The target was a PIN domain from Bacillota, a member of a family best known as ribonucleases. The site considered here spans helices and adjoining loops, where hydrophobic residues lie among polar and charged ones.

Target sequence: MTAVIDTCVIIDALQSREPFSADAQKLFLAVSNRQFDGILTAKSITDIFYILRRSLHNDALTKECIHKLFVLFDIADTFAVDCQIALGAQTKDYEDAVMIETAKRIGADCIITRNLKDYTAVGIPVYSPADFLSRLTENE

Starting binder, a 115-residue nanobody (VHH): QVQLVESGGALVQPGGSLRLSCAASGFTISNLNSRWYRQAPGKEREWVAGMVGLLGVISYEDSVKGRFTISRDDARNTVYLQMNSLKPEDTAVYYCNVLKGRDYWGQGTQVTVSS

The two are predicted to dock like this:
Amino acid sequence: MTAVIDTCVIIDALQSREPFSADAQKLFLAVSNRQFDGILTAKSITDIFYILRRSLHNDALTKECIHKLFVLFDIADTFAVDCQIALGAQTKDYEDAVMIETAKRIGADCIITRNLKDYTAVGIPVYSPADFLSRLTENE
Amino acid sequence: QVQLVESGGALVQPGGSLRLSCAASGFTISNLNSRWYRQAPGKEREWVAGMVGLLGVISYEDSVKGRFTISRDDARNTVYLQMNSLKPEDTAVYYCNVLKGRDYWGQGTQVTVSS
């Protein structure tokens, strides 16, 4: 099972943001145990660097974190066409729409995000971290 | 109540060693990002060492590499900074910082390296 993971879920795990961090960190454990294939977009990688650098105050430490993300997750390219198609999406947030188009283009099975209400009529299954973890247990 | 308490700062001779402790209470530090900063008189606060707990990533400021070691004891809920081969330029107030959604700071501990 392949899942594109929203940037905010990764940040919740890495910065221990409550109340979301526990389930987000369980996703990291599940990926590291090879229970599913977690995918981050190239766009997300740049966003994660920006957010982490501001809190870590150190480029080298932040780059080491990014390196670890490349080890744990598959990284999907973000194409200009994803951005172009996203301009016509009904999704409230443009950046979320870009991630959705990337997920659909690469044929991911689902998207994982904590903002389910922002993901209506997107044409690919969307789960919260908790719901996704529940489905992993059912398929074992 | 979330609290960080640094300890272990002292006066030492050049070449000496110290271990700084940062004891956390009110939360568990095991997957949190922990950092050490220092501030010398008349200077800006500077980053010294950091650990991203979830990823197990550790990095050091160049001037302390090979001399300082950051570590964590999960059973004691404490972050350490082992400081070896101390130099006069290491003289500063050392601050512990932990990120749990936002930054939490200790009040600092004084390290003085002087002959």

Residues are numbered sequentially along each chain, not by an antibody scheme. The binding outcomes rest on predicted structures, so both were computed rather than measured. A script chose the substitutions, all of which were in the binder, and each round was compared with the current lead, the best design up to that point. The first lead was the starting nanobody, which had no reliably modelled position on the target.

## Round 1: L55->D and S59->D

The variant carrying L55->D and S59->D was predicted to perform worse than the current lead. Both substitutions put negative charge into CDR2, one at the expense of a hydrophobic side chain. Neither design had a dependable pose, so contacts could not explain the decline.

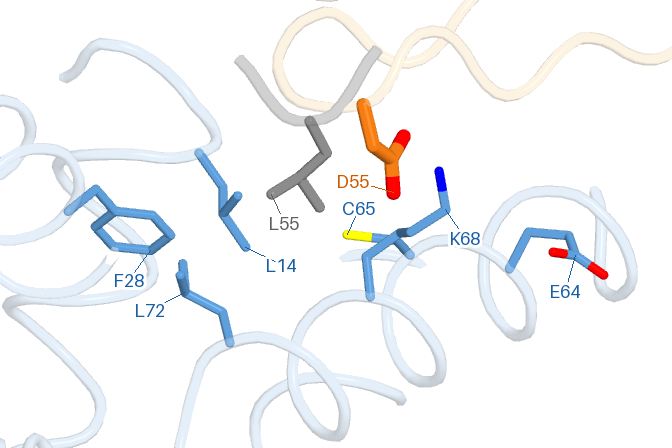
Binder L55->D with target L14, F28, C65 and K68; in all close-ups the old side chain is gray, the new one orange and the target's residues blue. The close-ups each come from a single predicted structure, whose polar contacts are dashed; the text follows the consensus of the predictions, so the two can differ.

## Round 2: L54->W and K100->S

Introduced into the binder, L54->W and K100->S lowered the predicted affinity. CDR2 gained a bulky indole and CDR3 lost a positive charge, but the binder's placement remained uncertain.

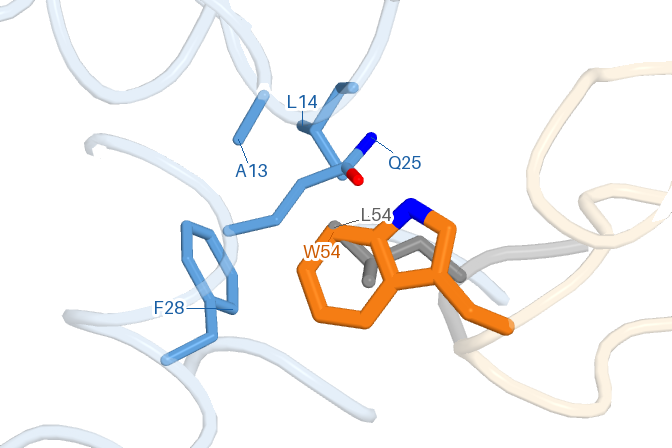
Binder L54->W with target A13, L14, Q25 and F28.

## Round 3: G50->T and L54->F

Given G50->T and L54->F, binding was expected to diminish. Within CDR2, threonine restricted a flexible glycine position and phenylalanine replaced leucine with a rigid ring. No trustworthy interface emerged to show which mattered.

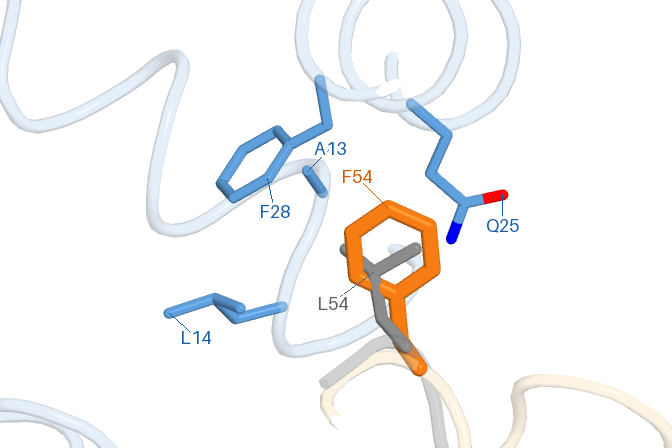
Binder L54->F with target A13, L14, Q25 and F28.

## Round 4: V52->R and L55->F

In the current lead, V52->R and L55->F produced a loss in predicted binding. Both enlarged CDR2 side chains, and arginine added a charge that would be costly to bury. The pose stayed unresolved, leaving the cause open.

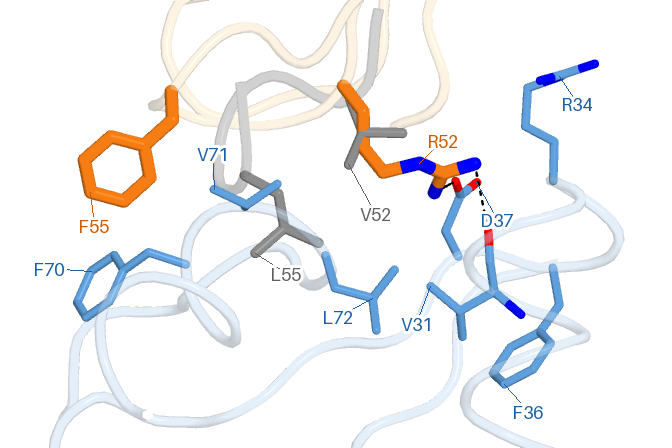
Binder V52->R and L55->F with target residues including F36, F70, V71 and L72, the old binder superimposed on the new pose.

## Round 5: L54->I and G101->N

The L54->I and G101->N variant fared worse in the prediction than the current lead. Isoleucine moved the branch point of a CDR2 side chain, while asparagine reduced backbone freedom in CDR3. There were again no reliable contacts to compare.

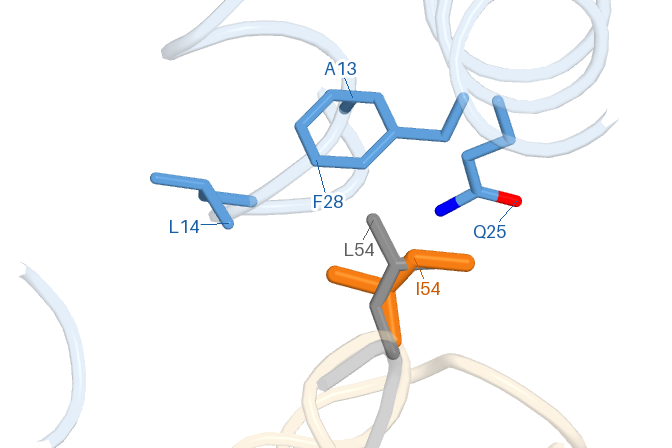
Binder L54->I with target A13, L14, Q25 and F28.

## Round 6: V57->P and K100->P

With V57->P and K100->P, the computed affinity was compromised. Proline constrains the backbone and removes an amide hydrogen, here in both CDR2 and CDR3. Whether this caused the loss could not be judged without a settled pose.

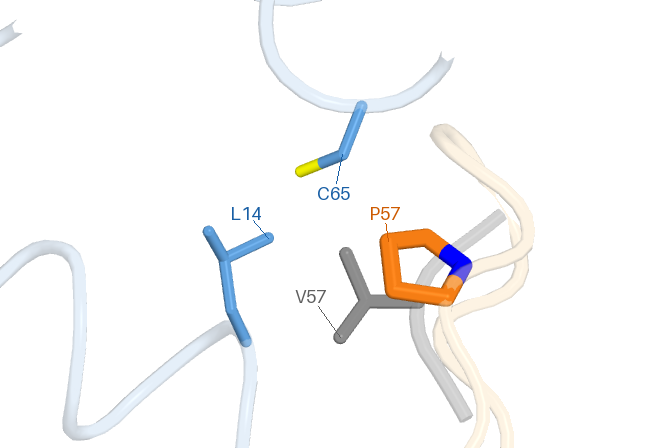
Binder V57->P with target L14 and C65, the old binder superimposed on the new pose.

## Round 7: L54->Y and L99->I

Given L54->Y and L99->I, weaker binding was expected. CDR2 received an aromatic ring with a hydroxyl, and position 99 in CDR3 stayed hydrophobic. The complex remained poorly defined.

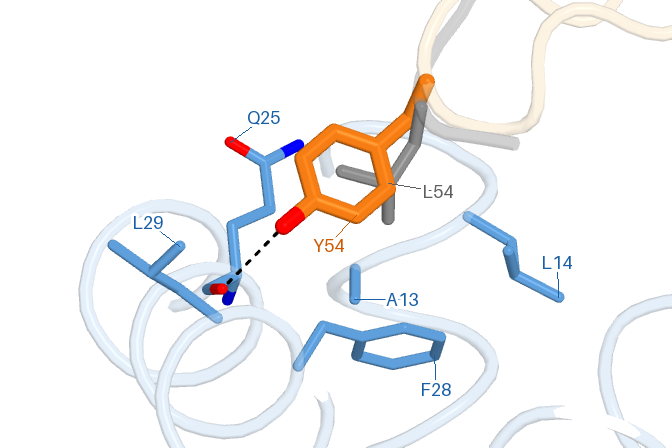
Binder L54->Y with target A13, L14, Q25, F28 and L29.

## Round 8: R35->F and L55->H

Together, R35->F and L55->H reduced modelled binding. CDR1 lost a charged hydrogen-bond donor, and a CDR2 leucine became more polar. The structure was too uncertain to attribute the result to either.

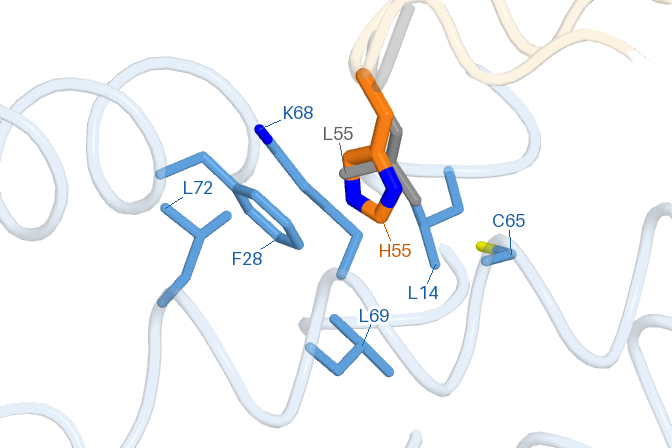
Binder L55->H with target L14, F28, C65, K68, L69 and L72.

## Round 9: L55->F and I58->E

The L55->F and I58->E variant was predicted to do worse than the current lead. Two aliphatic CDR2 residues became an aromatic and an acidic one, without yielding a credible pose. The starting nanobody remained the lead.

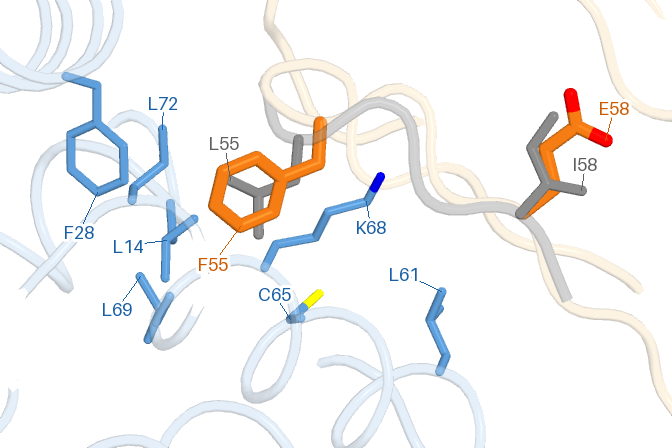
Binder L55->F and I58->E with target residues including L14, F28, L61, C65 and K68.

## Round 10: L99->E and K100->R

Introduced into CDR3, L99->E and K100->R greatly improved the predicted affinity, and a well-defined pose appeared. Binder E99 packed against target Q15 and hydrogen-bonded to target S55, whereas binder R100 only grazed target Q15, S16 and E18.

A carboxylate can accept hydrogen bonds from this polar patch, which neither leucine nor the isoleucine of round 7 could do. The contacts suggested that E99 helped anchor the binder, although the substitutions were not tested separately. Both were carried forward.

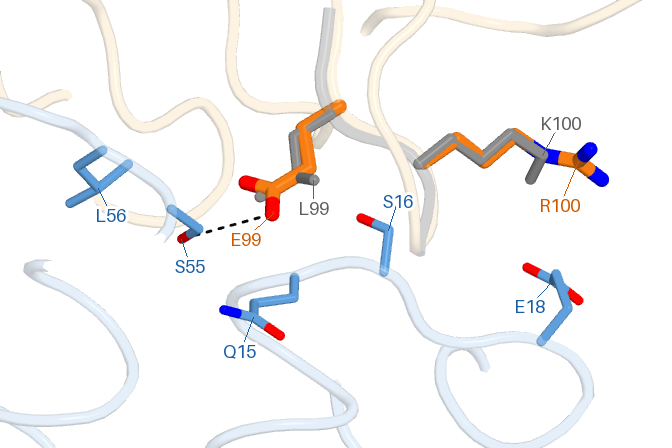
Binder L99->E and K100->R with target Q15, S16, E18, S55 and L56.

## Round 11: N33->L and D103->T

Given N33->L and D103->T, binding was expected to be much weaker. Binder N33 in CDR1 had hydrogen-bonded to the backbone of target L14 and packed against target L56. Leucine kept the packing but had no polar group for the bond. In CDR3, D103 had only brushed target H57, and threonine made no persistent contact.

Hydrogen bonds from binder Y37 to target H57 and from binder E99 to target S55 also disappeared, suggesting wider disruption of the polar contacts. The lead was unchanged.

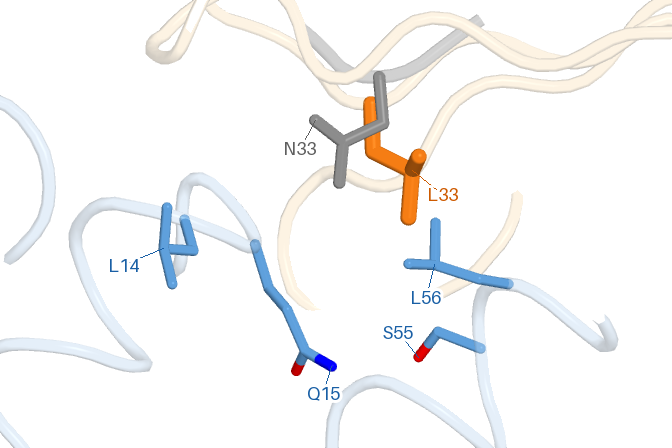
Binder N33->L with target L14, Q15, S55 and L56.

## Round 12: V52->T and L55->M

In the current lead, V52->T and L55->M produced a large loss in predicted binding. Both CDR2 positions kept their partners: T52 lay against target L56, L61 and C65, and M55 against target L14, F28, C65 and K68. New backbone hydrogen bonds linked binder M55 to target K68 and binder N31 to target S16.

However, binder N31 stopped packing on target Q25, binder L54 left target L14, and the bond from binder Y37 to target H57 was lost. A threonine hydroxyl in hydrophobic surroundings and a more flexible methionine may have worsened the fit, but the contacts did not clearly explain so large a decline. Neither substitution was kept.

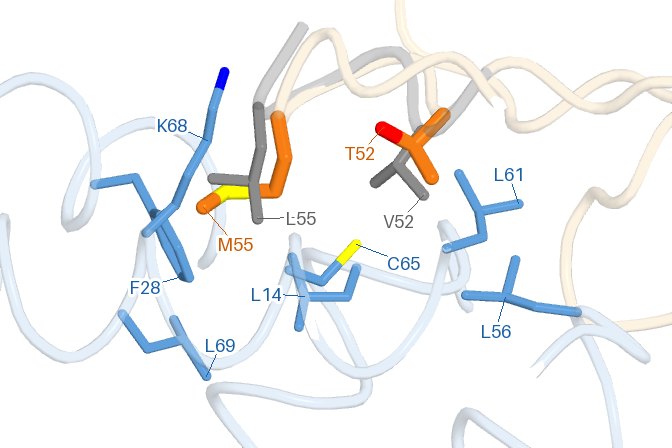
Binder V52->T and L55->M with target residues including L14, F28, L56, L61, C65 and K68.

## Round 13: S30->K and S59->Y

The S30->K and S59->Y variant was predicted to outperform the current lead. Position 30 in CDR1 made no lasting target contact with either side chain. In CDR2, S59 had touched only target L61, whereas Y59 covered both A60 and L61.

Binder R35 also gained packing on target L56, and framework residue W47 on target H57 and L61. The broad tyrosine ring plausibly extended the nonpolar interface, though an indirect contribution from K30 was not excluded. Both substitutions entered the lead.

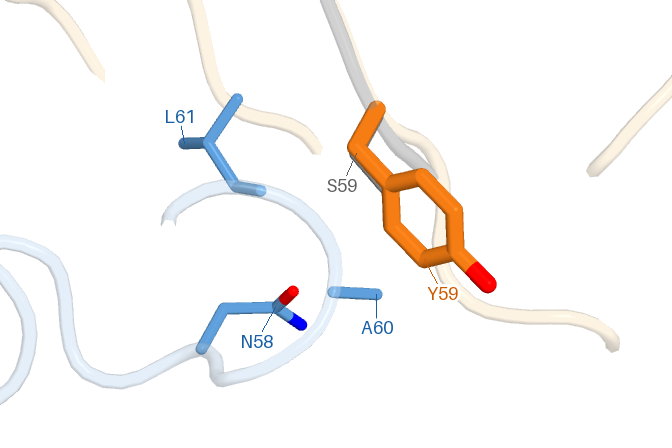
Binder S59->Y with target N58, A60 and L61.

## Round 14: L32->K and R35->K

With L32->K and R35->K in CDR1, the computed affinity improved. Binder L32 had made only marginal contact with target S16, while K32 packed against it. Binder K35 preserved both interactions of arginine, a hydrogen bond to the backbone of target S55 and packing on target L56.

Lysine can pack through its methylene groups while leaving its charge exposed, which may have suited the polar loop around target S16. The contacts changed little and did not apportion the gain. Both lysines were carried forward.

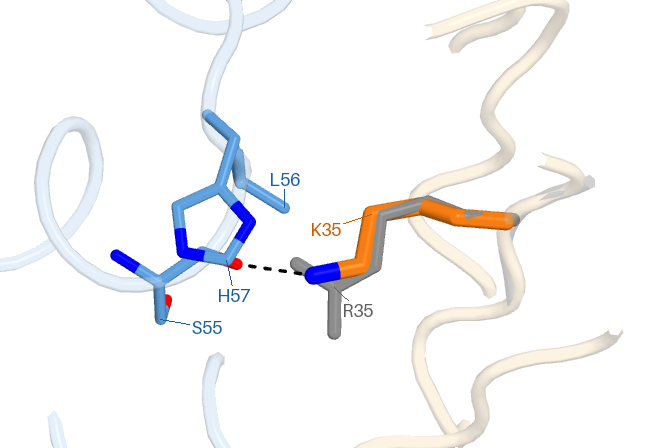
Binder R35->K with target S55, L56 and H57.

## Round 15: N33->E and L54->Y

Given N33->E and L54->Y, greatly diminished binding was expected. Binder E33 still packed on target L56, but exchanged the hydrogen bond to the target L14 backbone for bonds to target Q15 and S55. These were also the partners of binder E99, which lost its bond to Q15, so the two carboxylates may have competed.

Binder L54 had packed against target A13, L14, Q25 and F28. Tyrosine kept the last two and bonded to the Q25 backbone, but lost A13 and L14, suggesting a poorer shape match. Binder N31 also lost its bond to target Q25, and binder K32 its packing on target S16. The lead stayed as it was.

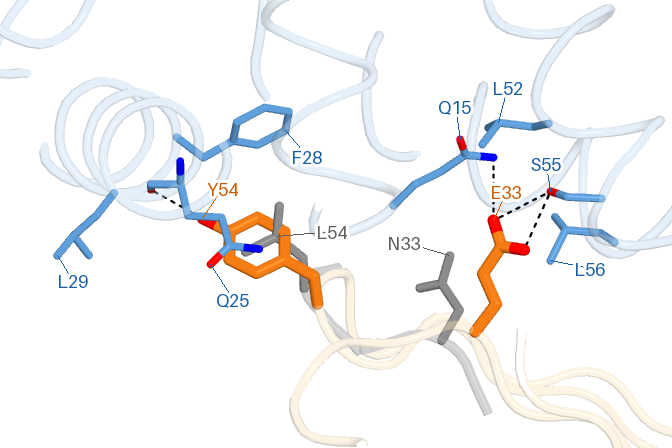
Binder N33->E and L54->Y with target residues including Q15, Q25, F28, S55 and L56.

## Round 16: N33->H and E99->Q

Together, N33->H and E99->Q sharply reduced predicted binding. Binder H33 lost the bond to the target L14 backbone and scarcely reached target L56. Binder Q99 still packed on target Q15 but made neither of glutamate's hydrogen bonds, to Q15 and S55. Binder K35 lost its contacts with target S55 and L56, and binder N31 its bond to target Q25.

The neutral amide appeared to be a poor substitute for the carboxylate. Every replacement of N33 had also removed the L14 bond and accompanied a large predicted loss, though always alongside a second substitution. The variant was discarded.

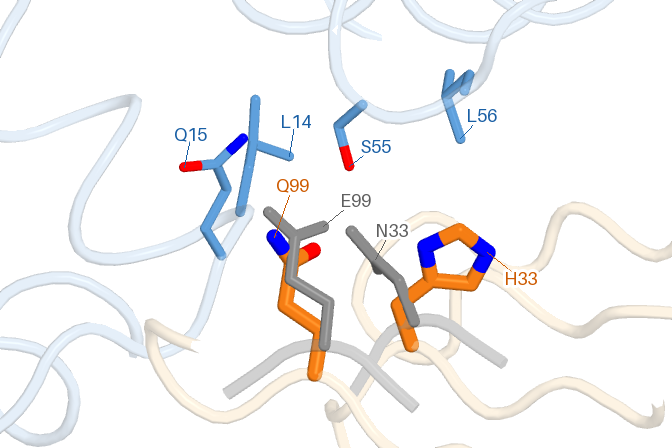
Binder N33->H and E99->Q with target L14, Q15, S55 and L56.

## Round 17: Y59->H and G101->L

The Y59->H and G101->L variant was modelled as binding less well than the current lead. Binder H59 retained packing on target A60 and L61 and added a hydrogen bond to target E64, while binder N31 gained packing on target Q25.

In CDR3, G101 had formed backbone-to-backbone hydrogen bonds with target Q15 and S16. Leucine lost these and only skimmed target R17. A side chain here probably hindered the close approach of the two backbones, although its effect was not isolated. Neither substitution was retained.

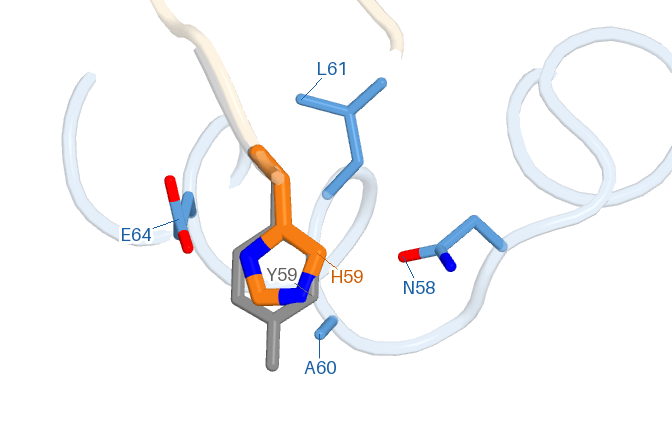
Binder Y59->H with target N58, A60, L61 and E64.

## Round 18: K35->R and Y59->S

Restoring two starting residues with K35->R and Y59->S lowered the predicted affinity. Binder R35 kept the bond to the target S55 backbone but no longer packed on target L56, and binder S59 touched target L61 without reaching A60. Binder W47 lost its packing on target H57 and L61, and binder N31 its bond to target Q25.

This largely mirrored round 13, consistent with tyrosine supporting the packing around target L61, though the two reversions were not separated. The lead was unchanged.

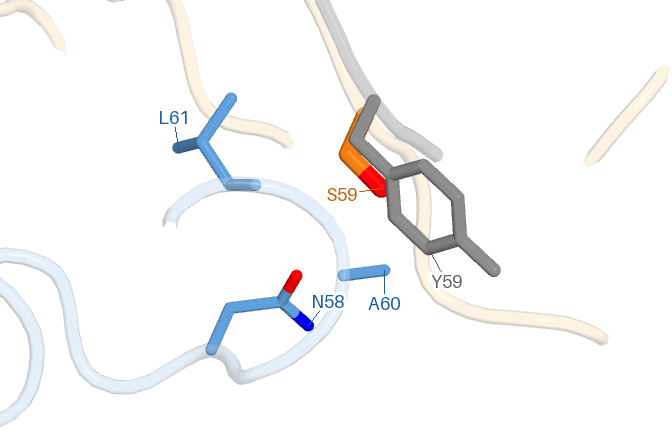
Binder Y59->S with target N58, A60 and L61.

## Final design and target preferences

The best design overall was the lead from round 14, carrying S30->K, L32->K, R35->K, S59->Y, L99->E and K100->R. It had a confidently modelled interface and was predicted to bind far better than the starting nanobody.

Final sequence: QVQLVESGGALVQPGGSLRLSCAASGFTIKNKNSKWYRQAPGKEREWVAGMVGLLGVIYYEDSVKGRFTISRDDARNTVYLQMNSLKPEDTAVYYCNVERGRDYWGQGTQVTVSS

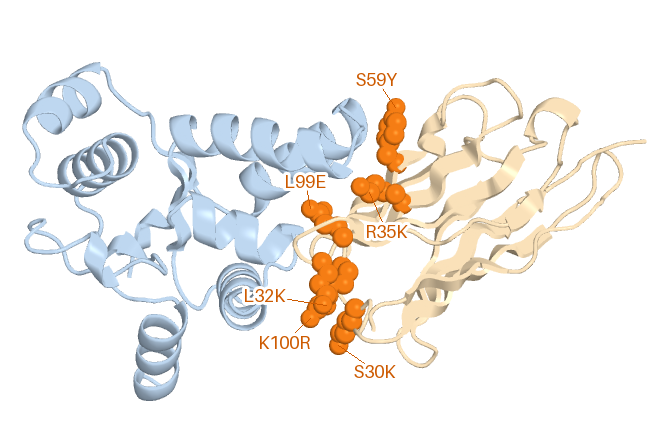
The whole final complex, with the target pale blue, the binder pale orange and side chains that differ from the start shown as orange spheres.

Because substitutions came in pairs, preferences at single positions remain inferences. On the hydrophobic part of the site, the predictions favored aliphatic CDR2 side chains: binder V52 against target L56, L61 and C65, binder L54 and L55 against target L14 and F28, and binder V57 against target L61 and E64. Aromatic residues bordered this patch, with binder Y59 on target A60 and L61, and binder W47 on target H57, N58 and L61 while bonding to the L56 backbone.

On the polar part, they favored a carboxylate at binder position 99 for target Q15 and S55, a short amide at 33 for the target L14 backbone, and glycine at 101 for backbone pairing with target Q15 and S16. Binder K35 bonded to the target S55 backbone and binder K32 packed on target S16. Binder N31 added hydrogen bonds to target S16 and Q25, and binder Y37 to target H57. Binder K30 and R100 contributed little direct contact.

The predictions disfavored variants that replaced binder N33 or G101, neutralized E99, or put polar, bulkier or differently shaped residues at 52, 54 and 55. New hydrogen bonds did not rescue variants that lost established packing or backbone contacts.